The target is a phosphotransferase from Bacillales: MAGSPQRNIKYLLHGDFGVHNFVFAENGTLTGIIDPDPVVGEPLYDLIYAFCSSPDRLTIDTILPAVDKLSPEMTGEYELNREVLQGLYFRIATCIRHHPEDLDQYTEAWNYWLNRVR

The starting binder is a nanobody, numbered sequentially along its chain: EVQLVESGGGLVQAGGSLRLSCAASGFTVSFELMGWYRQAPGKQRVVVASIVIEPIIKYANSVKGRFTISRDNAKNTVYLQMNSLKPEDTAVYYCARAEFMGGRLVISWGQGTQVTVSS

All structures and changes in binding described here are computed predictions, not measurements.

## Trial 1: Position 100

What is the likely effect of F100->Y in the binder's CDR3?

Result: Likely a loss in binding. The aromatic ring gains a hydroxyl, but neither this variant nor the start docks reliably, so contacts cannot explain the loss.

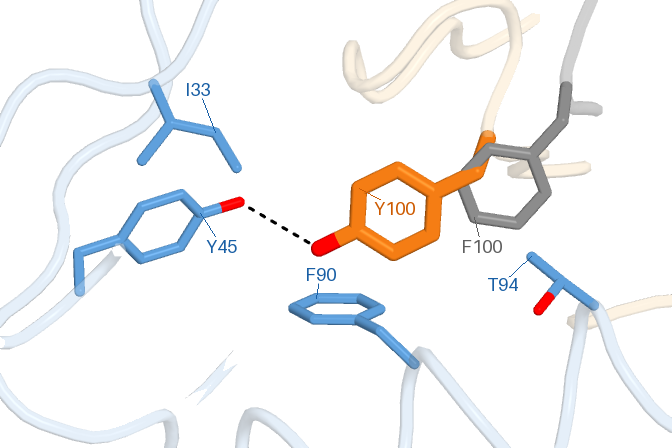
F100->Y near target Y45 and F90, with the old binder overlaid on the new pose, the old side chain gray, the new one orange and target residues blue. Each close-up shows one of several predicted models, with close polar atoms joined by dashes; the text goes by what most predictions agree on, which may be fewer bonds.

## Trial 2: Position 100

Does F100->H leave binding intact?

Result: No, it is predicted to impair binding. The ring becomes smaller and more polar, and the binder's placement stays uncertain.

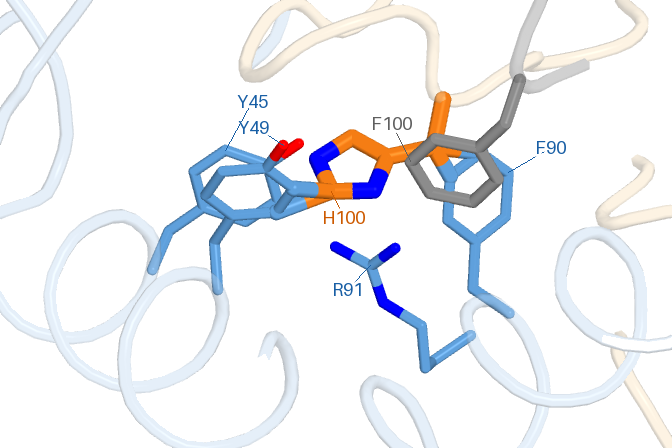
F100->H near target Y45, Y49 and F90, with the old binder overlaid.

## Trial 3: Position 53

Does I53->D in CDR2 improve or worsen binding?

Result: It is expected to worsen it. A charge replaces a hydrophobic side chain, with no dependable structure to show why that hurts.

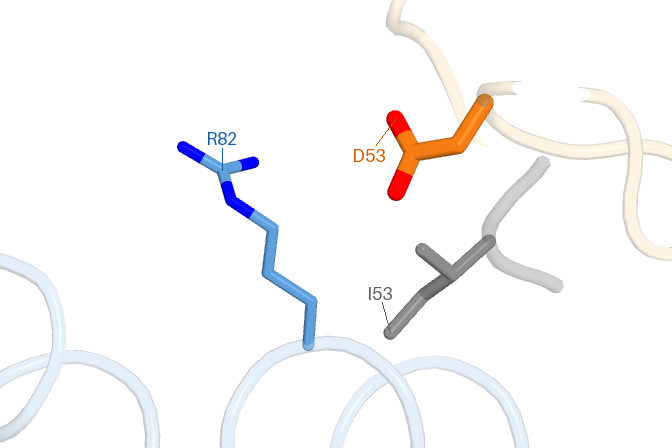
I53->D near target R82, with the old binder overlaid.

## Trial 4: Position 58

How does K58->A in CDR2 alter the interaction?

Result: The predicted interaction is greatly enhanced, and the edit is carried forward. The previously unsettled binder now docks against target helices. A58 rests against target T107, and its backbone hydrogen-bonds to target N111. The long, charged lysine may have obstructed this close approach.

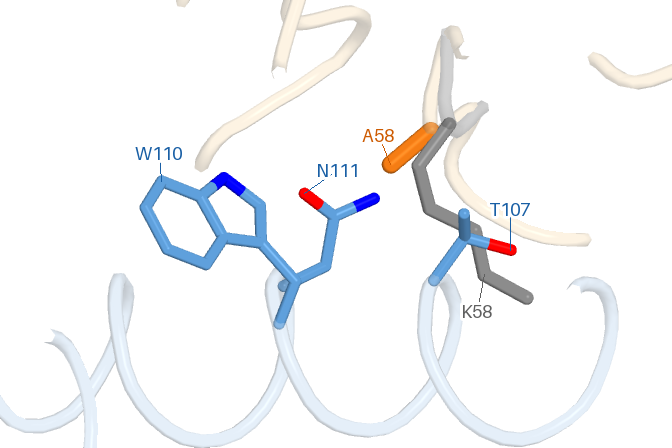
K58->A near target T107, W110 and N111, with the old binder overlaid.

## Trial 5: Position 52

What does V52->F in CDR2 do to affinity?

Result: It sharply lowers predicted affinity. Valine nestles against target I92 and W110, whereas the variant has no reliable placement. This hydrophobic spot may be too tight for a ring.

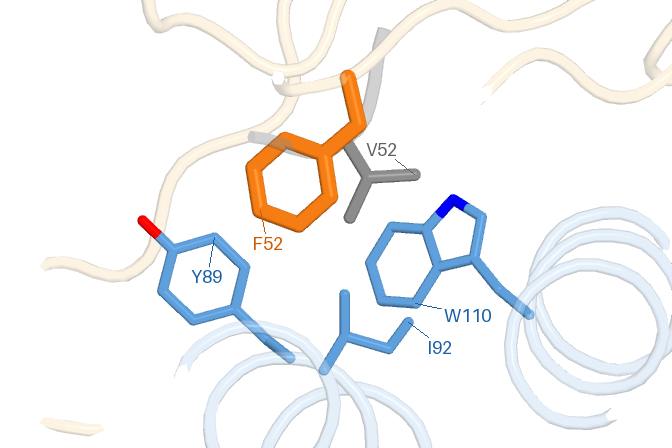
V52->F near target Y89, I92 and W110.

## Trial 6: Positions 52 and 105

With V52->L + L105->P, how does the binder compare with the best design so far?

Result: Likely far worse. V52 meets target I92 and W110, and L105 in CDR3 meets target R82 and V117, but the variant does not dock convincingly. Leucine may crowd the first site, or proline may distort CDR3.

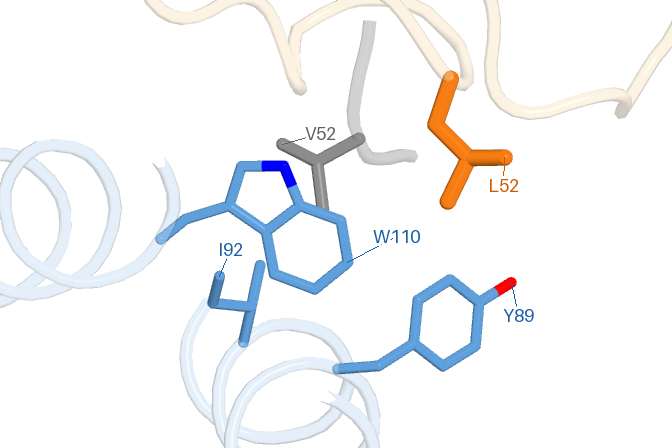
V52->L overlaid on the earlier pose, near target Y89, I92 and W110.

## Trial 7: Positions 50 and 103

What is the likely effect of S50->G + G103->D?

Result: Likely a large loss in binding. Glycine removes the hydroxyl of S50, a CDR2 residue that hydrogen-bonds to target W110 and N111. Aspartate restricts CDR3 where G103 grazes target R82. Either could explain why docking becomes uncertain.

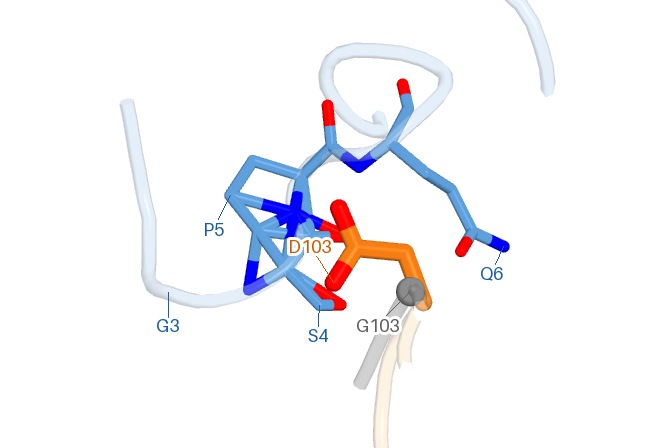
G103->D overlaid on the earlier pose, with target G3, S4, P5 and Q6.

## Trial 8: Positions 52 and 57

Does V52->F + I57->T leave binding intact?

Result: No, predicted binding is badly impaired. F52 adds target Y89 to valine's partners, while T57, like isoleucine, only brushes target T107. However, binder I53 loses target Y89 and A93, and binder S50 loses its hydrogen bond to target N111. The ring may gain contact at its neighbours' expense.

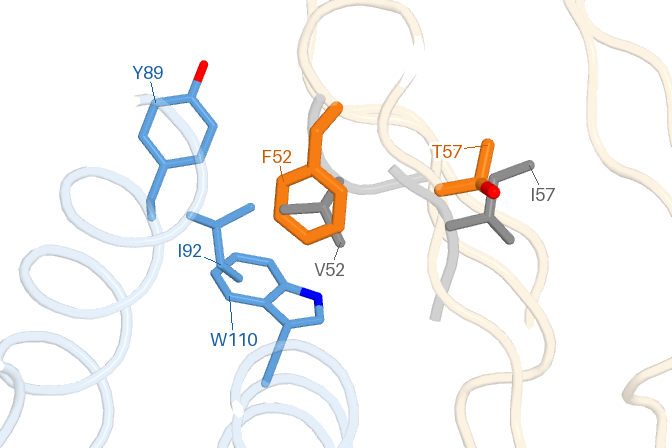
V52->F + I57->T near target Y89, I92 and W110.

## Trial 9: Position 58

Does A58->M improve or worsen binding?

Result: It is predicted to worsen it greatly. Alanine's close fit against target T107 and N111 gives way to an uncertain placement. Methionine is long like lysine but uncharged, suggesting that size is the obstacle.

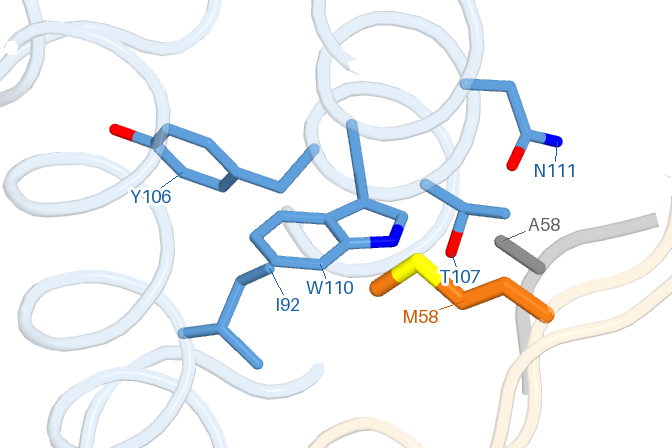
A58->M near target T107, W110 and N111.

## Trial 10: Positions 104 and 105

How does R104->V + L105->Y in CDR3 alter the interaction?

Result: The modelled interaction is greatly diminished. R104 only skims target R82, while L105 lies against target R82 and V117. The variant finds no clear placement, perhaps because of tyrosine's bulk or the lost charge.

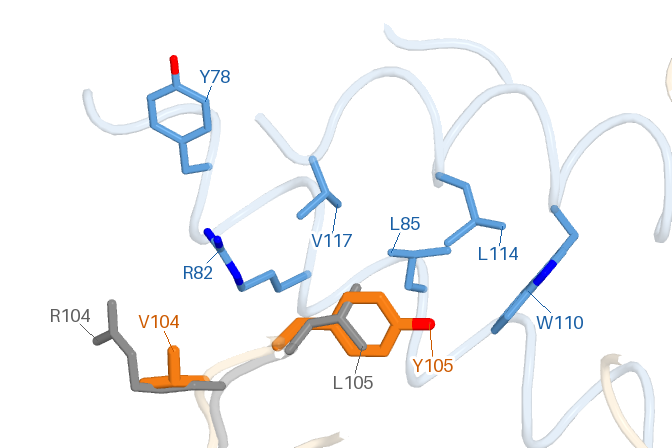
R104->V + L105->Y near target R82, L85 and V117.

## Trial 11: Positions 31 and 56

What does F31->D + I56->F do to affinity?

Result: It raises predicted affinity, and both edits are carried forward. In CDR2, F56 keeps isoleucine's contacts with target I92 and L103, and trades target I96 for Y106 and T107. Position 31 in CDR1 makes no lasting contact before or after. The broader ring plausibly covers the helical surface better, though neither edit is tested alone.

Elsewhere, binder framework residues Y37 and V47 reach target L114, and binder V52 shifts from target I92 to Y89. Binder S50 loses its bond to target N111, and binder A58 eases away from target T107.

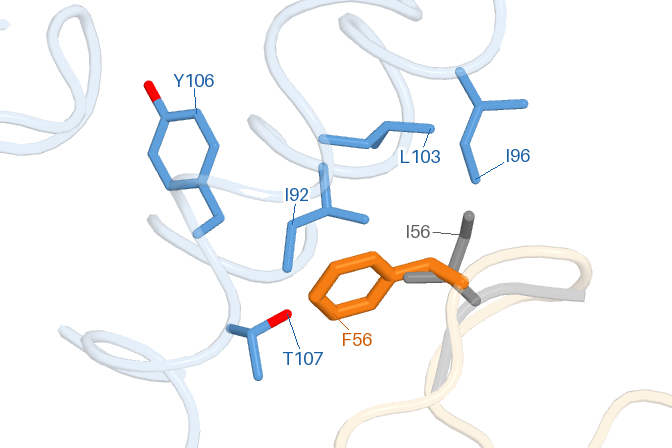
I56->F near target I92, I96, L103, Y106 and T107.

## Trial 12: Positions 50 and 58

With S50->F + A58->Q, how does the binder compare with the best design so far?

Result: Likely far worse. S50 hydrogen-bonds to target W110, and A58 lightly touches target T107, W110 and N111. Enlarging both leaves docking unresolved, possibly by crowding that helix.

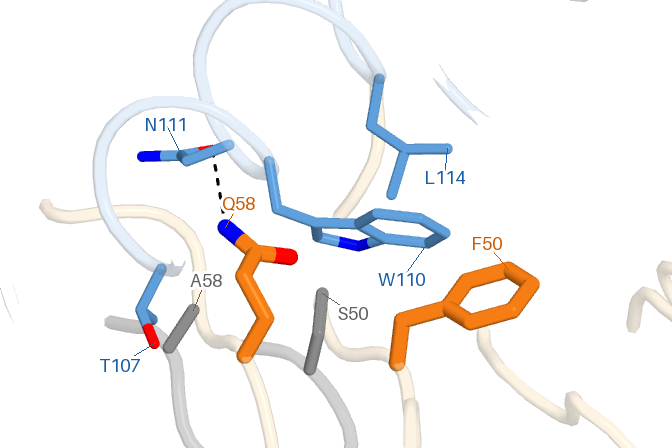
S50->F + A58->Q near target T107, W110 and N111.

## Trial 13: Positions 52 and 56

What is the likely effect of V52->G + F56->I?

Result: Likely a large loss in binding. Glycine removes the side chain touching target Y89 and W110, and isoleucine gives up the ring reaching target Y106 and T107. Reduced hydrophobic surface may be why the binder no longer settles.

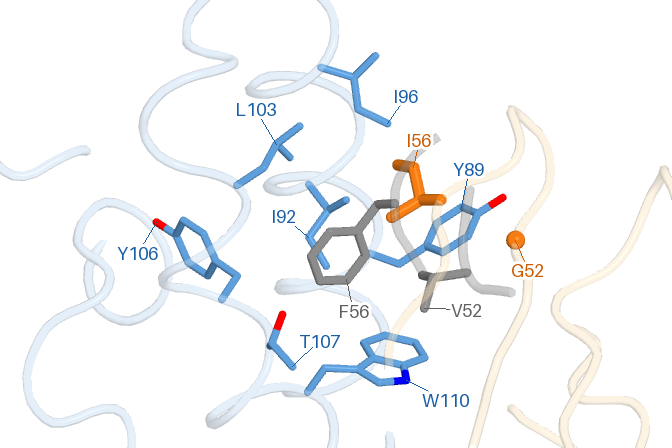
V52->G + F56->I overlaid on the earlier pose, near target Y89, Y106 and W110.

## Trial 14: Position 52

Does V52->L alone leave binding intact?

Result: No, it severely impairs predicted binding. Leucine keeps target W110 but loses Y89, while target I96 passes from binder P55 to F56. Both side chains are hydrophobic, so valine's compact shape seems to be what matters.

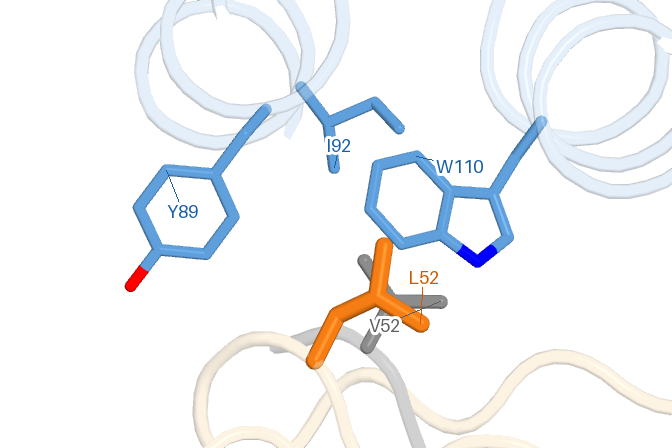
V52->L near target Y89, I92 and W110.

## Trial 15: Positions 56 and 105

Does F56->Y + L105->S improve or worsen binding?

Result: It is expected to worsen it greatly. Tyrosine adds a hydroxyl near hydrophobic target I92 and L103, and serine removes leucine's bulk against target R82, L85 and V117. Either polar substitution could account for the unreliable docking.

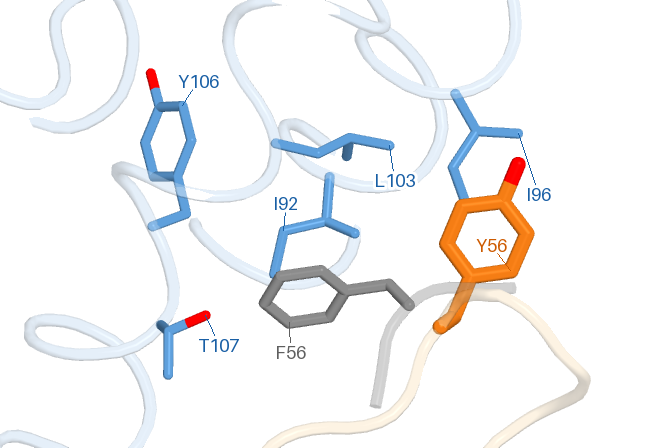
F56->Y overlaid on the earlier pose, near target I92, L103 and Y106.

## Trial 16: Position 33

How does L33->V in CDR1 alter the interaction?

Result: The predicted interaction is essentially unaltered, and the edit is not kept. Valine touches target Y89 and W110 as leucine does, and binder F56 also reaches W110. A shorter hydrophobic side chain apparently suffices.

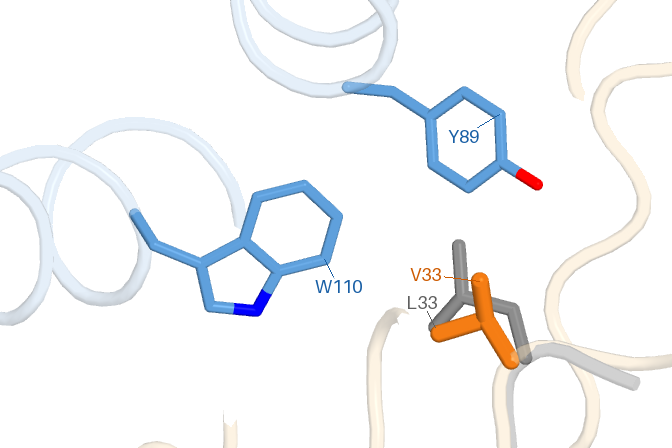
L33->V near target Y89 and W110.

## Trial 17: Positions 56 and 103

What does F56->Q + G103->S do to affinity?

Result: It lowers predicted affinity. Q56 keeps target I92 and L103 but exchanges Y106 and T107 for I96. S103 hydrogen-bonds to target E83 and, through its backbone, Q86, which glycine only grazes. Among other shifts, binder Y37 loses target L114. The new bonds may not repay the loss of aromatic packing.

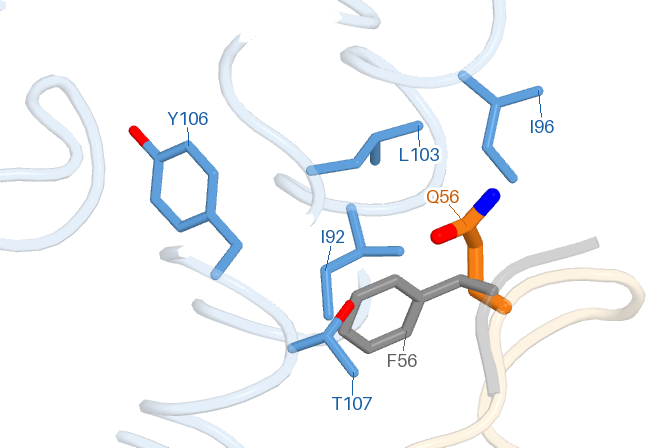
F56->Q near target I92, I96, L103 and Y106.

## Trial 18: Positions 103 and 107

With G103->P + I107->R in CDR3, how does the binder compare with the best design so far?

Result: Likely far worse. G103 only brushes target E83 and Q86, and binder I107 skims target V117, so contacts hardly explain the uncertain docking that follows. Proline's rigidity or arginine's charge may disturb the loop.

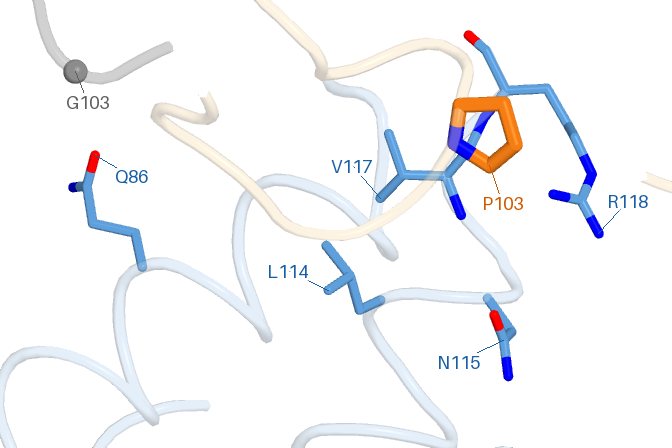
G103->P overlaid on the earlier pose, with target Q86, V117 and R118.

## Trial 19: Positions 52 and 105

What is the likely effect of V52->Y + L105->I?

Result: Likely a large loss in binding. Y52 trades target W110 for I92, while binder S50 loses its bond to W110 and binder I53 loses target Y89. I105 keeps the backbone bond to target R82, but its packing moves from target R82 and V117 to Q86 and Y89. Bulk at 52 is again a suspect, though either edit may contribute.

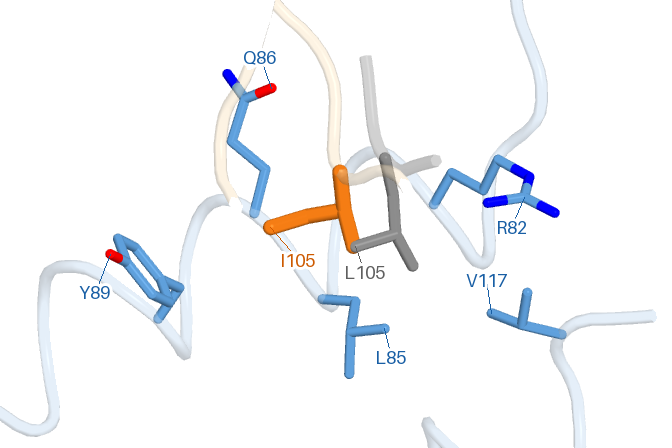
L105->I near target R82, L85, Q86, Y89 and V117.

## What this target wants

The best design overall carries F31->D + I56->F + K58->A: EVQLVESGGGLVQAGGSLRLSCAASGFTVSDELMGWYRQAPGKQRVVVASIVIEPFIAYANSVKGRFTISRDNAKNTVYLQMNSLKPEDTAVYYCARAEFMGGRLVISWGQGTQVTVSS

It is predicted to bind far better than the start, and its interface is modelled with moderate confidence.

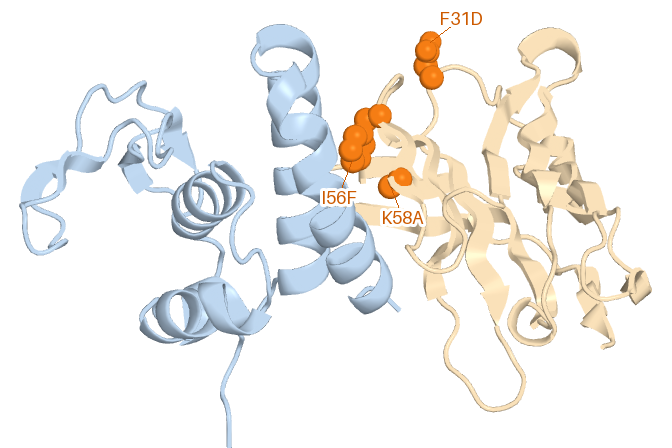
The final complex, with the target pale blue, the binder pale orange and side chains that differ from the start as orange spheres.

The predictions favor hydrophobic coverage of the target's helices, led by CDR2. They prefer phenylalanine at binder position 56, against target I92, L103, Y106 and T107, and compact valine at 52, against target Y89 and W110. Leucine or valine at 33 suits those same rings. Small residues appear to fit best at 58, as alanine, and at 50, where serine hydrogen-bonds to target W110.

Around this core, binder I53 and P55 cover target I96, and binder F100 and L105 supply hydrophobic surface around target L85. Framework Y37 and V47 meet target L114, while the backbones of binder R45, V47, Y59 and L105 add hydrogen bonds.

The predictions most clearly disfavor larger side chains at 52 and long ones at 58. Polar residues at 56 and replacements at 50, 103 or 105 also fare poorly, though that evidence comes only from paired edits.